# Mutating a minibinder against a small CPxCG-related zinc finger protein

Our target was a small CPxCG-related zinc finger protein from Haloferacales: MTCPQCDTEVVAFAVSDALRTHAPERTAVASLCPNCLAVEAVDADGPKAIAGDGGPDFSRVHESFPDGDGGVAFALLIGTLPSIALNKESAQALRERAEREGVDVALAFDRLIDAVDGAEIVPEFDLRRRVRQLDSLLDGS

Our starting design was a minibinder of 66 residues: NLSPKERRRRAHKFARELKSFRGLSYSEKIAQFEAMLQREGLTEQQKAPLRYNIAAYREKRRAANQ

Structure prediction before any mutation:
């Protein structure tokens, strides 16, 4: 399965029941492009879309990307950034869930922004600006 | 050994601490995580993420100071 814009293999991951309301199209399976950070719903017609039996390998995005269930919550949080004003409630819930899983979300974003600044990752949106908007929206209220 | 309730309680406490560190400088965050490492009763599994964060923030501070 490849990102249509980057032509690179995406990181597919399962979305738990508790998180599906925060996923694009409320999907059971989502993908994250390791190059442009696009988060998309995956057509769930095949278990083959979720490769591997060890869970998603988010290190393919960057070595600093959170792993495990915290990594899933963080990936979905990235997916809210292009439309952050429309996704405020989901963004808040996803940040809290990642933090409950032990993810230092501020650090994770800072390290991801460094990767973008170094051209290791090339998002289709301004990651730094969207993270600032996220912080303002969730902490400024 | 931990009950599901105790695991949730510890996860909530850690999330509140992370929330309280928002806006702190790199040096202040390092000091907070170092103080957390001094608490009694931490397992090595609980210490590992604190050490990771300290090392990462030290790297960020070093890069910022050039």
């Amino acid at each position: 399965m490849t990102c249509p814009q980057c032509d690179t293999e995406v990181v597919a991951f399962a979305v738990s029941d508790a998180l599906r309301t925060h996923a694009p199209e409320r999907t059971a399976v989502a993908s994250l492009c390791p190059n442009c950070l696009a988060v998309e719903a995956v057509d769930a017609d095949g278990p083959k879309a979720i490769a591997g039996d060890g869970g998603p390998d988010f290190s393919r995005v960057h070595e600093s990307f959170p792993d495990g269930d915290g990594g899933v919550a963080f990936a979905l949080l990235i997916g809210t950034l292009p439309s952050i004003a429309l996704n405020k409630e989901s963004a808040q819930a996803l940040r809290e869930r990642a933090e409950r899983e032990g993810v230092d979300v501020a650090l994770a974003f800072d390290r991801l922004i460094d990767a973008v600044d170094g051209a290791e990752i090339v998002p289709e949106f301004d990651l730094r600006r969207r993270v600032r908007q996220l912080d303002s929206l969730l902490d400024g209220s | 050994n931990l009950s599901p309730k105790e695991r949730r309680r510890r996860a909530h406490k850690f999330a509140r601490e992370l929330k309280s560190f928002r806006g702190l400088s790199y040096s202040e965050k390092i000091a907070q995580f170092e103080a957390m490492l001094q608490r009694e009763g931490l397992t090595e599994q609980q210490k590992a993420p604190l050490r990771y964060n300290i090392a990462a923030y030290r790297e960020k501070r070093r890069a910022a100071n050039q």

Let's begin with the site. It centred on a charged target helix carrying R95, E96, E99 and R100, a loop from G102 to D104, and a helix bearing L107 and R111. The target's S64, D69, D135 and D139 lay around this centre.

Every structure and binding effect here was predicted by computation, and none should be taken as an experimental result. Each candidate was made from, and compared with, the best design so far, which I'll call the parent sequence.

## 1. F33->Y

We started in the binder's second helix, where F33 only grazed target D104. The predicted effect of F33->Y was stronger binding, and this candidate became the parent sequence. The added hydroxyl formed a hydrogen bond with D104, which probably explained the gain.

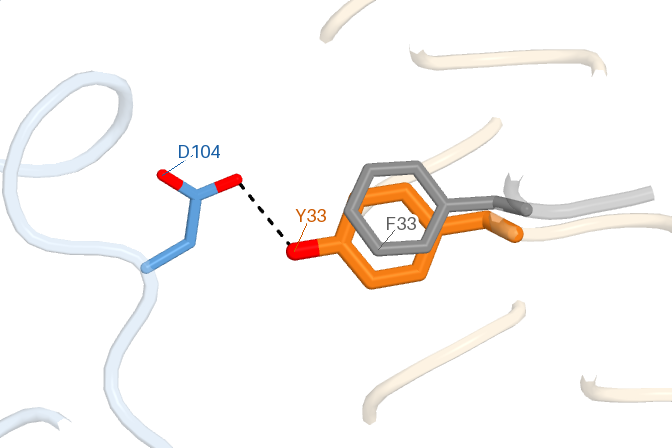
F33->Y beside target D104, with the old side chain gray, the new one orange and the target's residues blue. Only one of the repeated predictions is pictured each time, with dashes for its possible hydrogen bonds; the text follows the consensus of the predictions, so the two can differ.

## 2. K19->R

K19, in the binder's first helix, had no lasting target contact. With K19->R, predicted affinity went sharply up, and the mutation was carried forward. Arginine lay against target E99 and formed a salt bridge with it, despite the target's positive R95 nearby. Its broad guanidinium group plausibly engaged E99 better than lysine could. Binder R22 gave up its own bridge to E99, while binder H12 gained a hydrogen bond to target E96.

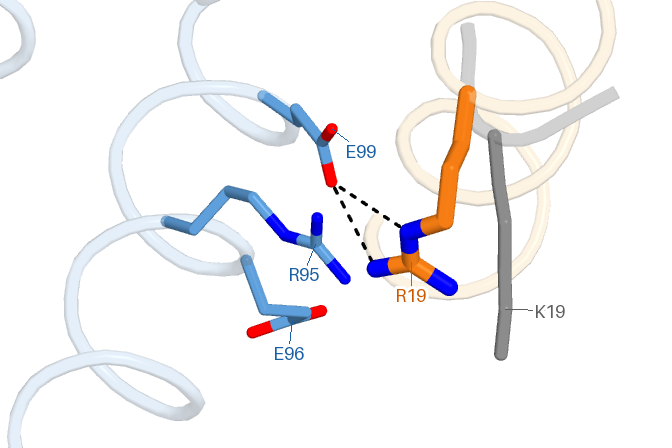
K19->R with target R95, E96 and E99.

## 3. Y52->K

In the binder's third helix, Y52 rested on target S64 and hydrogen-bonded to its backbone. Once Y52->K was in the sequence, computed affinity was lower, so the parent sequence stayed. Lysine still touched S64, bonded to the backbone of target F65 and formed a salt bridge with target D67. Apparently these did not repay the loss of the ring and its hydrogen bond.

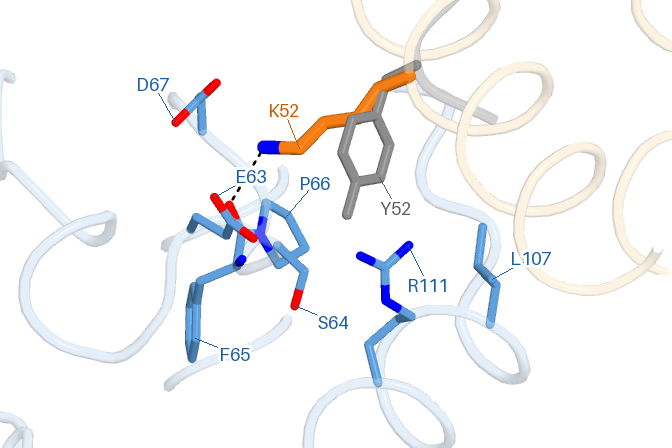
Y52->K with target S64, F65 and D67.

## 4. R22->W

The binder's loop residue R22 formed a salt bridge with target D139, close to target R95. The expected effect of R22->W was weaker binding, and it was dropped. Tryptophan leaned on D139 without pairing with its charge, suggesting that the bridge was worth more than relief from R95's repulsion.

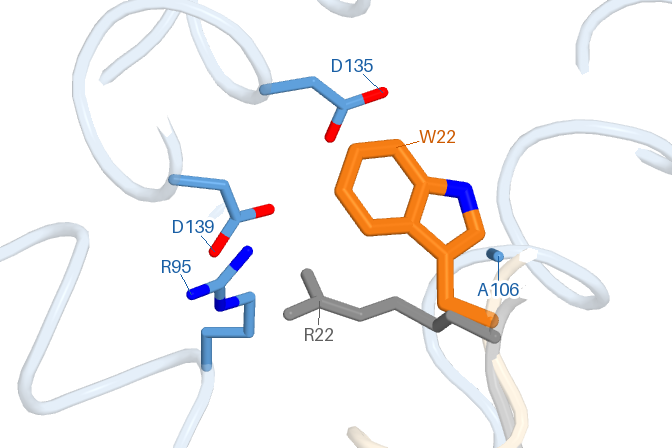
R22->W with target R95, D135 and D139.

## 5. Y33->M

Binder Y33 both touched and hydrogen-bonded to target D104. For Y33->M, predicted affinity went far down, and tyrosine stayed. No reliable bound arrangement emerged, so I can only infer that losing both ring and hydroxyl removed an anchor.

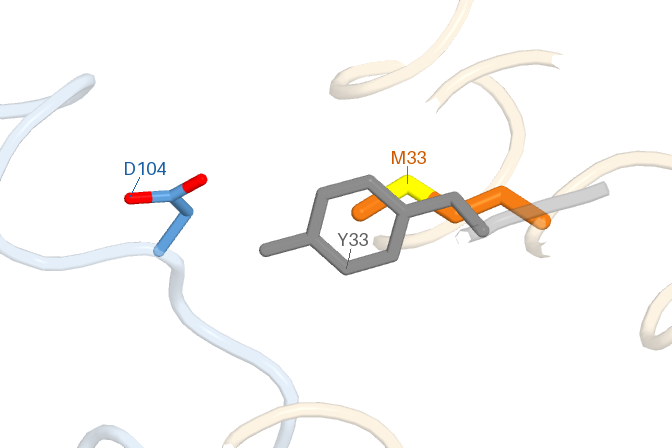
Y33->M beside target D104.

## 6. A15->N/R19->K/Y52->W

Here binder A15 sat against target E99 and R100, binder R19 bridged to E99, and binder Y52 bonded to target S64. Once all three mutations were in, modelled affinity was much lower, and none was kept.

The binder shifted, bringing N15 onto target G102 and W52 onto target S64 and R111, while its K19 had no stable partner. Losing the arginine was a plausible cause, given candidate 2, but the three effects could not be separated.

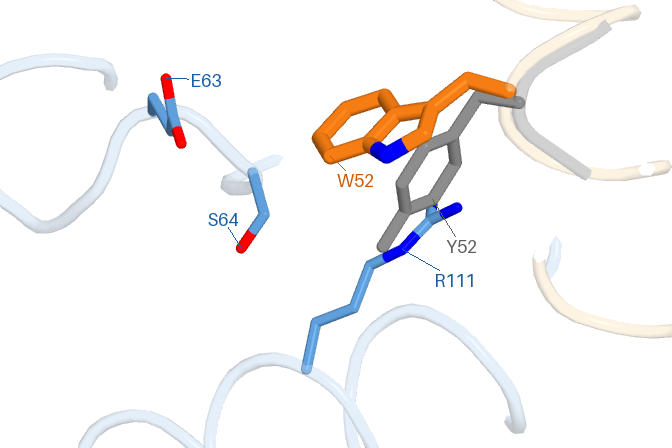
Y52->W with target E63, S64 and R111, the old binder overlaid on the new pose.

## 7. S20->E

S20, in the binder's first helix, made no persistent target contact. The predicted effect of S20->E was much weaker binding, so serine remained. Glutamate found no partner either, although binder A11 lost target R100 and binder H12 lost its bond to target E96. Direct contacts did not explain the drop; extra negative charge near an acidic surface may have contributed.

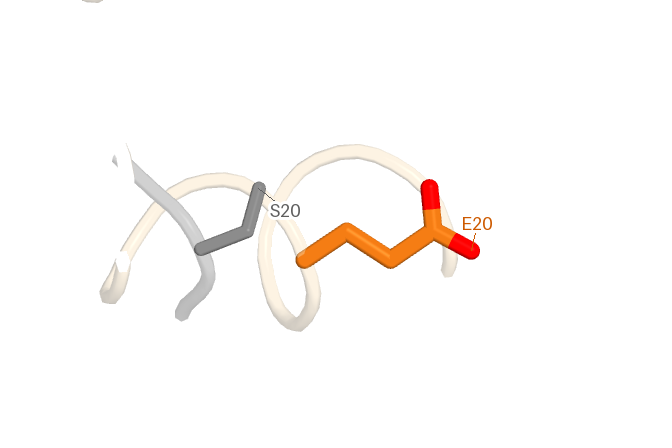
S20->E, with no target residue close enough to draw.

## 8. A15->G/R22->K/P49->A

Binder A15 touched target E99 and R100, binder R22 paired with target D139, and binder P49 lay on target G102. With these three mutations, predicted affinity went up, giving us a new parent sequence.

G15 hardly reached its target neighbours, A49 kept the G102 contact, and K22 bridged to both target D135 and D139. Binder Q45 gained a bond to target D69, while binder Y52 lost its bond to target S64. The added bridge may have helped, but no mutation could claim the credit alone.

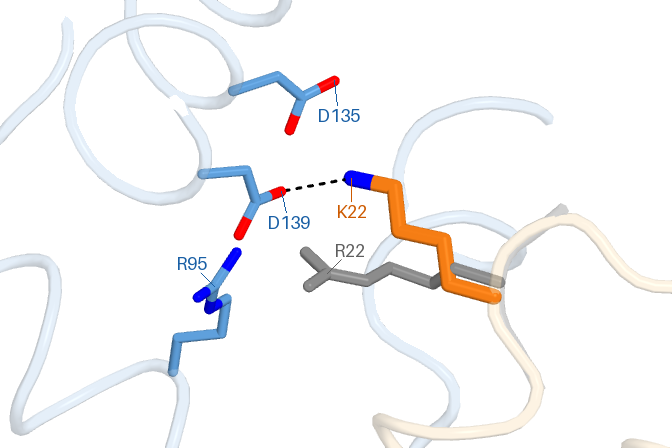
R22->K with target R95, D135 and D139.

## 9. Q45->E/Y52->K/N53->H

Binder Q45 and N53 hydrogen-bonded to the target backbone at D69 and G102, respectively, and binder Y52 touched target S64 and L107. Once the three mutations were in, expected affinity was far lower, and the candidate was discarded. The binder docked differently, with E45 unengaged and K52 and H53 near target G118. Losing both original backbone bonds may have unseated the third helix.

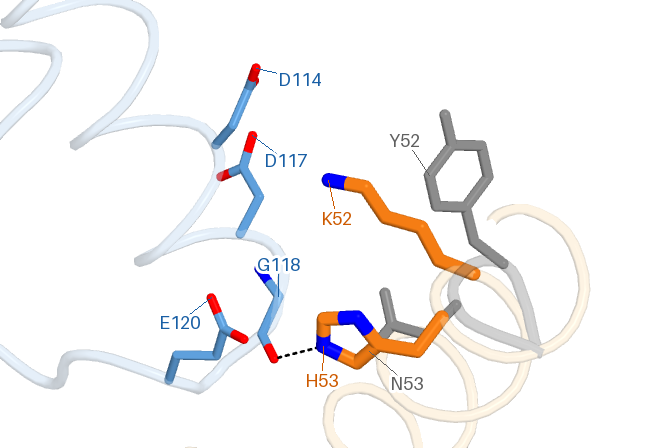
Y52->K/N53->H with target D114, D117, G118 and E120, the old binder overlaid on the new pose.

## 10. Y57->E

Binder Y57 hydrogen-bonded to target D104 and lay against both it and target L107. The computed effect of Y57->E was much weaker binding, so tyrosine stayed. The binder moved to another pose, where glutamate held no contact. An acid presumably suited neither the negative D104 nor the nonpolar L107.

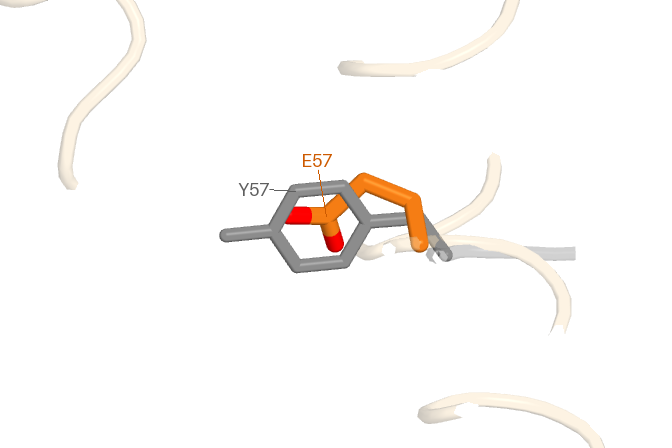
Y57->E, the old binder overlaid on the new pose, with no target residue close enough to draw.

## 11. Y52->K

In this parent sequence, binder Y52 touched target S64 and L107. For Y52->K, predicted affinity came out roughly flat, and the mutation was not adopted. Lysine again reached the target's F65 backbone and D67. Why the difference from candidate 3? Perhaps tyrosine no longer had a hydrogen bond to lose.

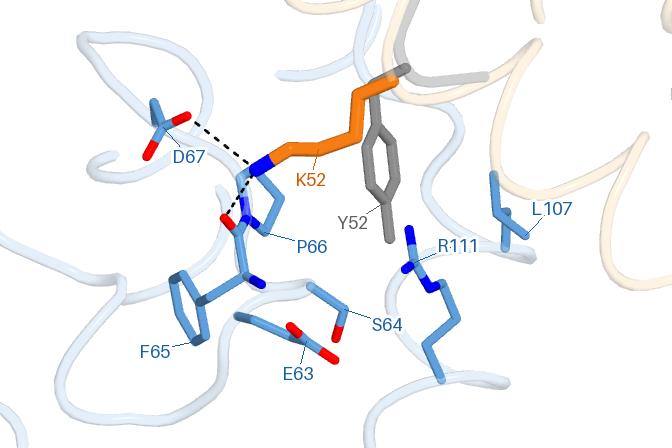
Y52->K with target S64, F65, D67 and L107.

## 12. Q45->N

Binder Q45 rested against target D69 and bonded to its backbone. Once Q45->N was in place, modelled affinity was lower, and glutamine was retained. Asparagine merely brushed target E101; one carbon shorter, it probably could not reach D69.

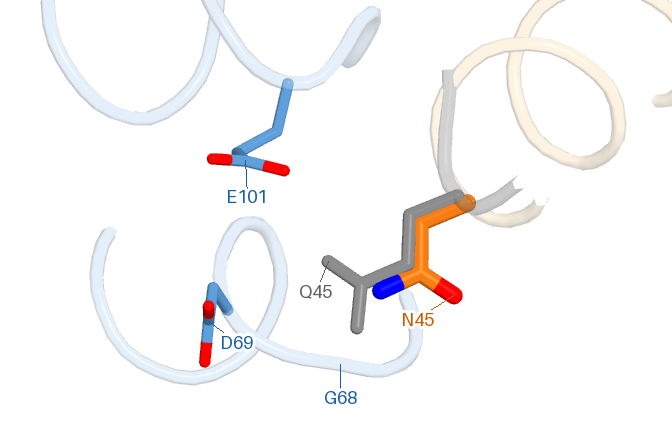
Q45->N with target G68, D69 and E101.

## 13. F14->W

F14, in the binder's first helix, lay across target R100 and G102. The expected effect of F14->W was far weaker binding, and it was dropped. Tryptophan kept those contacts and even bonded to the backbone of target E99. However, binder L18 and Q45 lost their packing against target V103 and D69, so the larger ring may have disturbed the surrounding fit.

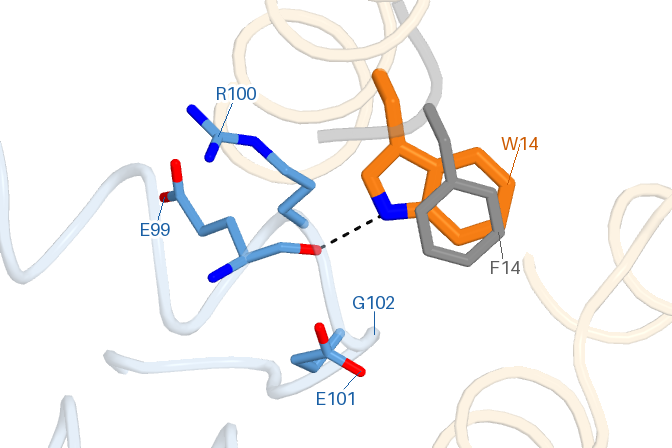
F14->W with target E99, R100, E101 and G102.

## 14. G15->A

Binder G15 only skimmed target E99 and R100. With G15->A, predicted affinity stayed about level, and the parent sequence kept glycine. Alanine restored packing against both, while binder H12 switched its hydrogen bond from target R100 to E96. Either small residue seemed acceptable, so glycine probably had not driven candidate 8's gain.

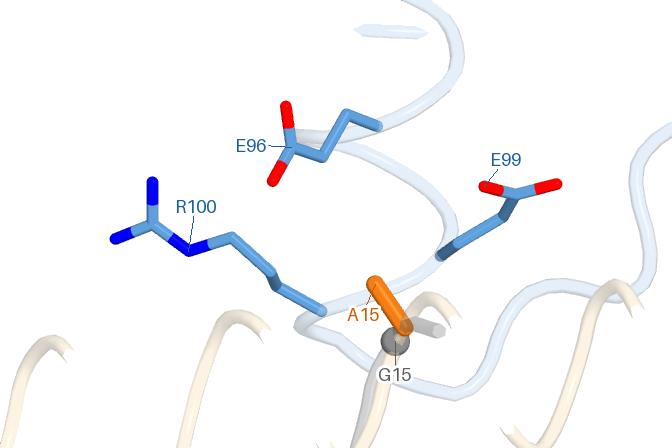
G15->A with target E96, E99 and R100.

## 15. A11->W

A11, in the binder's first helix, nestled against target R100. Once A11->W was introduced, computed affinity was much lower, and alanine stayed. Tryptophan met target A119 and V122 in a different pose, suggesting that the original arrangement had no room for it.

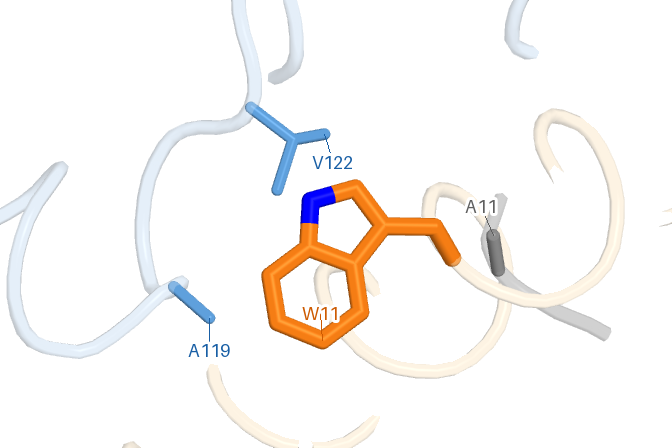
A11->W with target A119 and V122, the old binder overlaid on the new pose.

## 16. A11->Q

This candidate replaced the same binder alanine, packed against target R100, with a flexible polar residue. The predicted effect of A11->Q was much weaker binding, and it was not kept. Glutamine scarcely met R100, and binder Q45 lost its packing on target D69. The close fit seemed to depend on a small side chain.

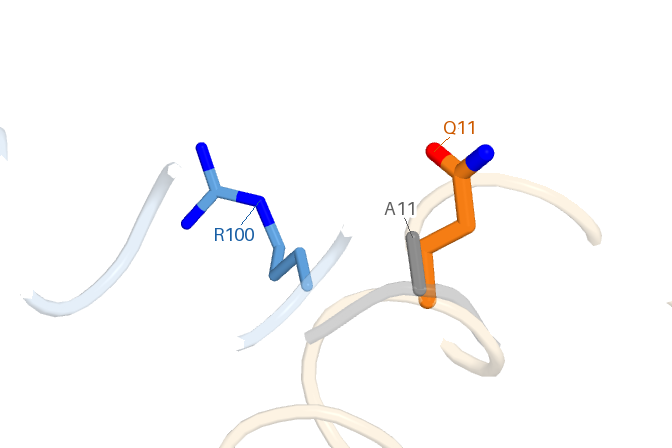
A11->Q beside target R100.

## 17. A11->L/R19->K/Y33->F

Binder A11 touched target R100, binder R19 bridged to target E99, and binder Y33 bonded to target D104. With all three mutated, predicted affinity went steeply down, leaving the parent sequence in place.

The binder settled differently: L11 met target V122, K19 bonded to the target backbone at P34 and V61, and F33 was unengaged. Earlier candidates cast suspicion on each mutation, but their shares were unknown.

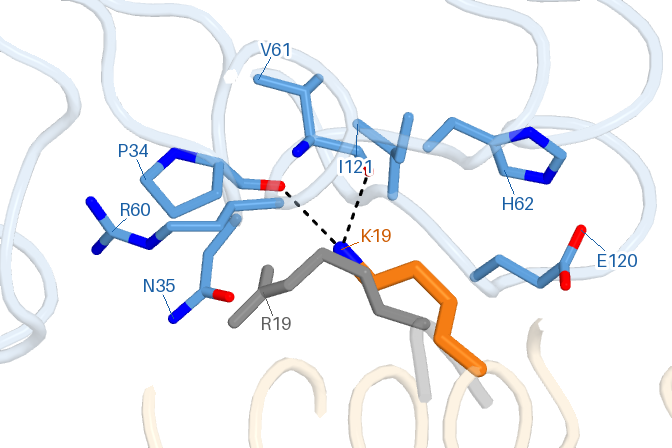
R19->K with target P34, V61, H62 and E120, the old binder overlaid on the new pose.

## What this target wants from a binder

The best design overall was candidate 8, carrying A15->G/K19->R/R22->K/F33->Y/P49->A relative to the start, with far stronger predicted binding.

Its sequence was: NLSPKERRRRAHKFGRELRSFKGLSYSEKIAQYEAMLQREGLTEQQKAALRYNIAAYREKRRAANQ

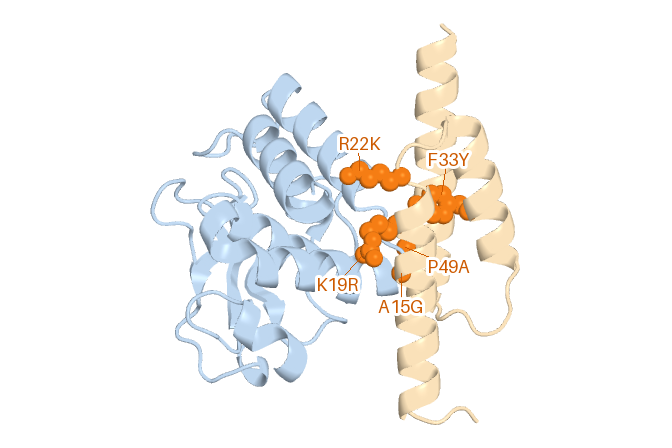
The final complex, with the target pale blue, the binder pale orange and side chains that differ from the start as orange spheres.

So what should you take away? The predictions favored meeting the target's acids with suitable partners: binder tyrosines at 33 and 57 for D104, arginine at 19 for E99, and a positive side chain at 22 for D139, where lysine also reached D135. They favored a snug fit around target R100 and G102, with binder alanine at 11, phenylalanine at 14, and glycine or alanine at 15. Glutamine at 45 suited the target's D69 backbone, while the preference for tyrosine over lysine at 52 depended on the rest of the binder.

What they disfavored in the binder was extra bulk at 11 or 14, a shorter amide at 45, glutamate at 20 or 57, tryptophan in place of the charge at 22, and the loss of either tyrosine facing target D104.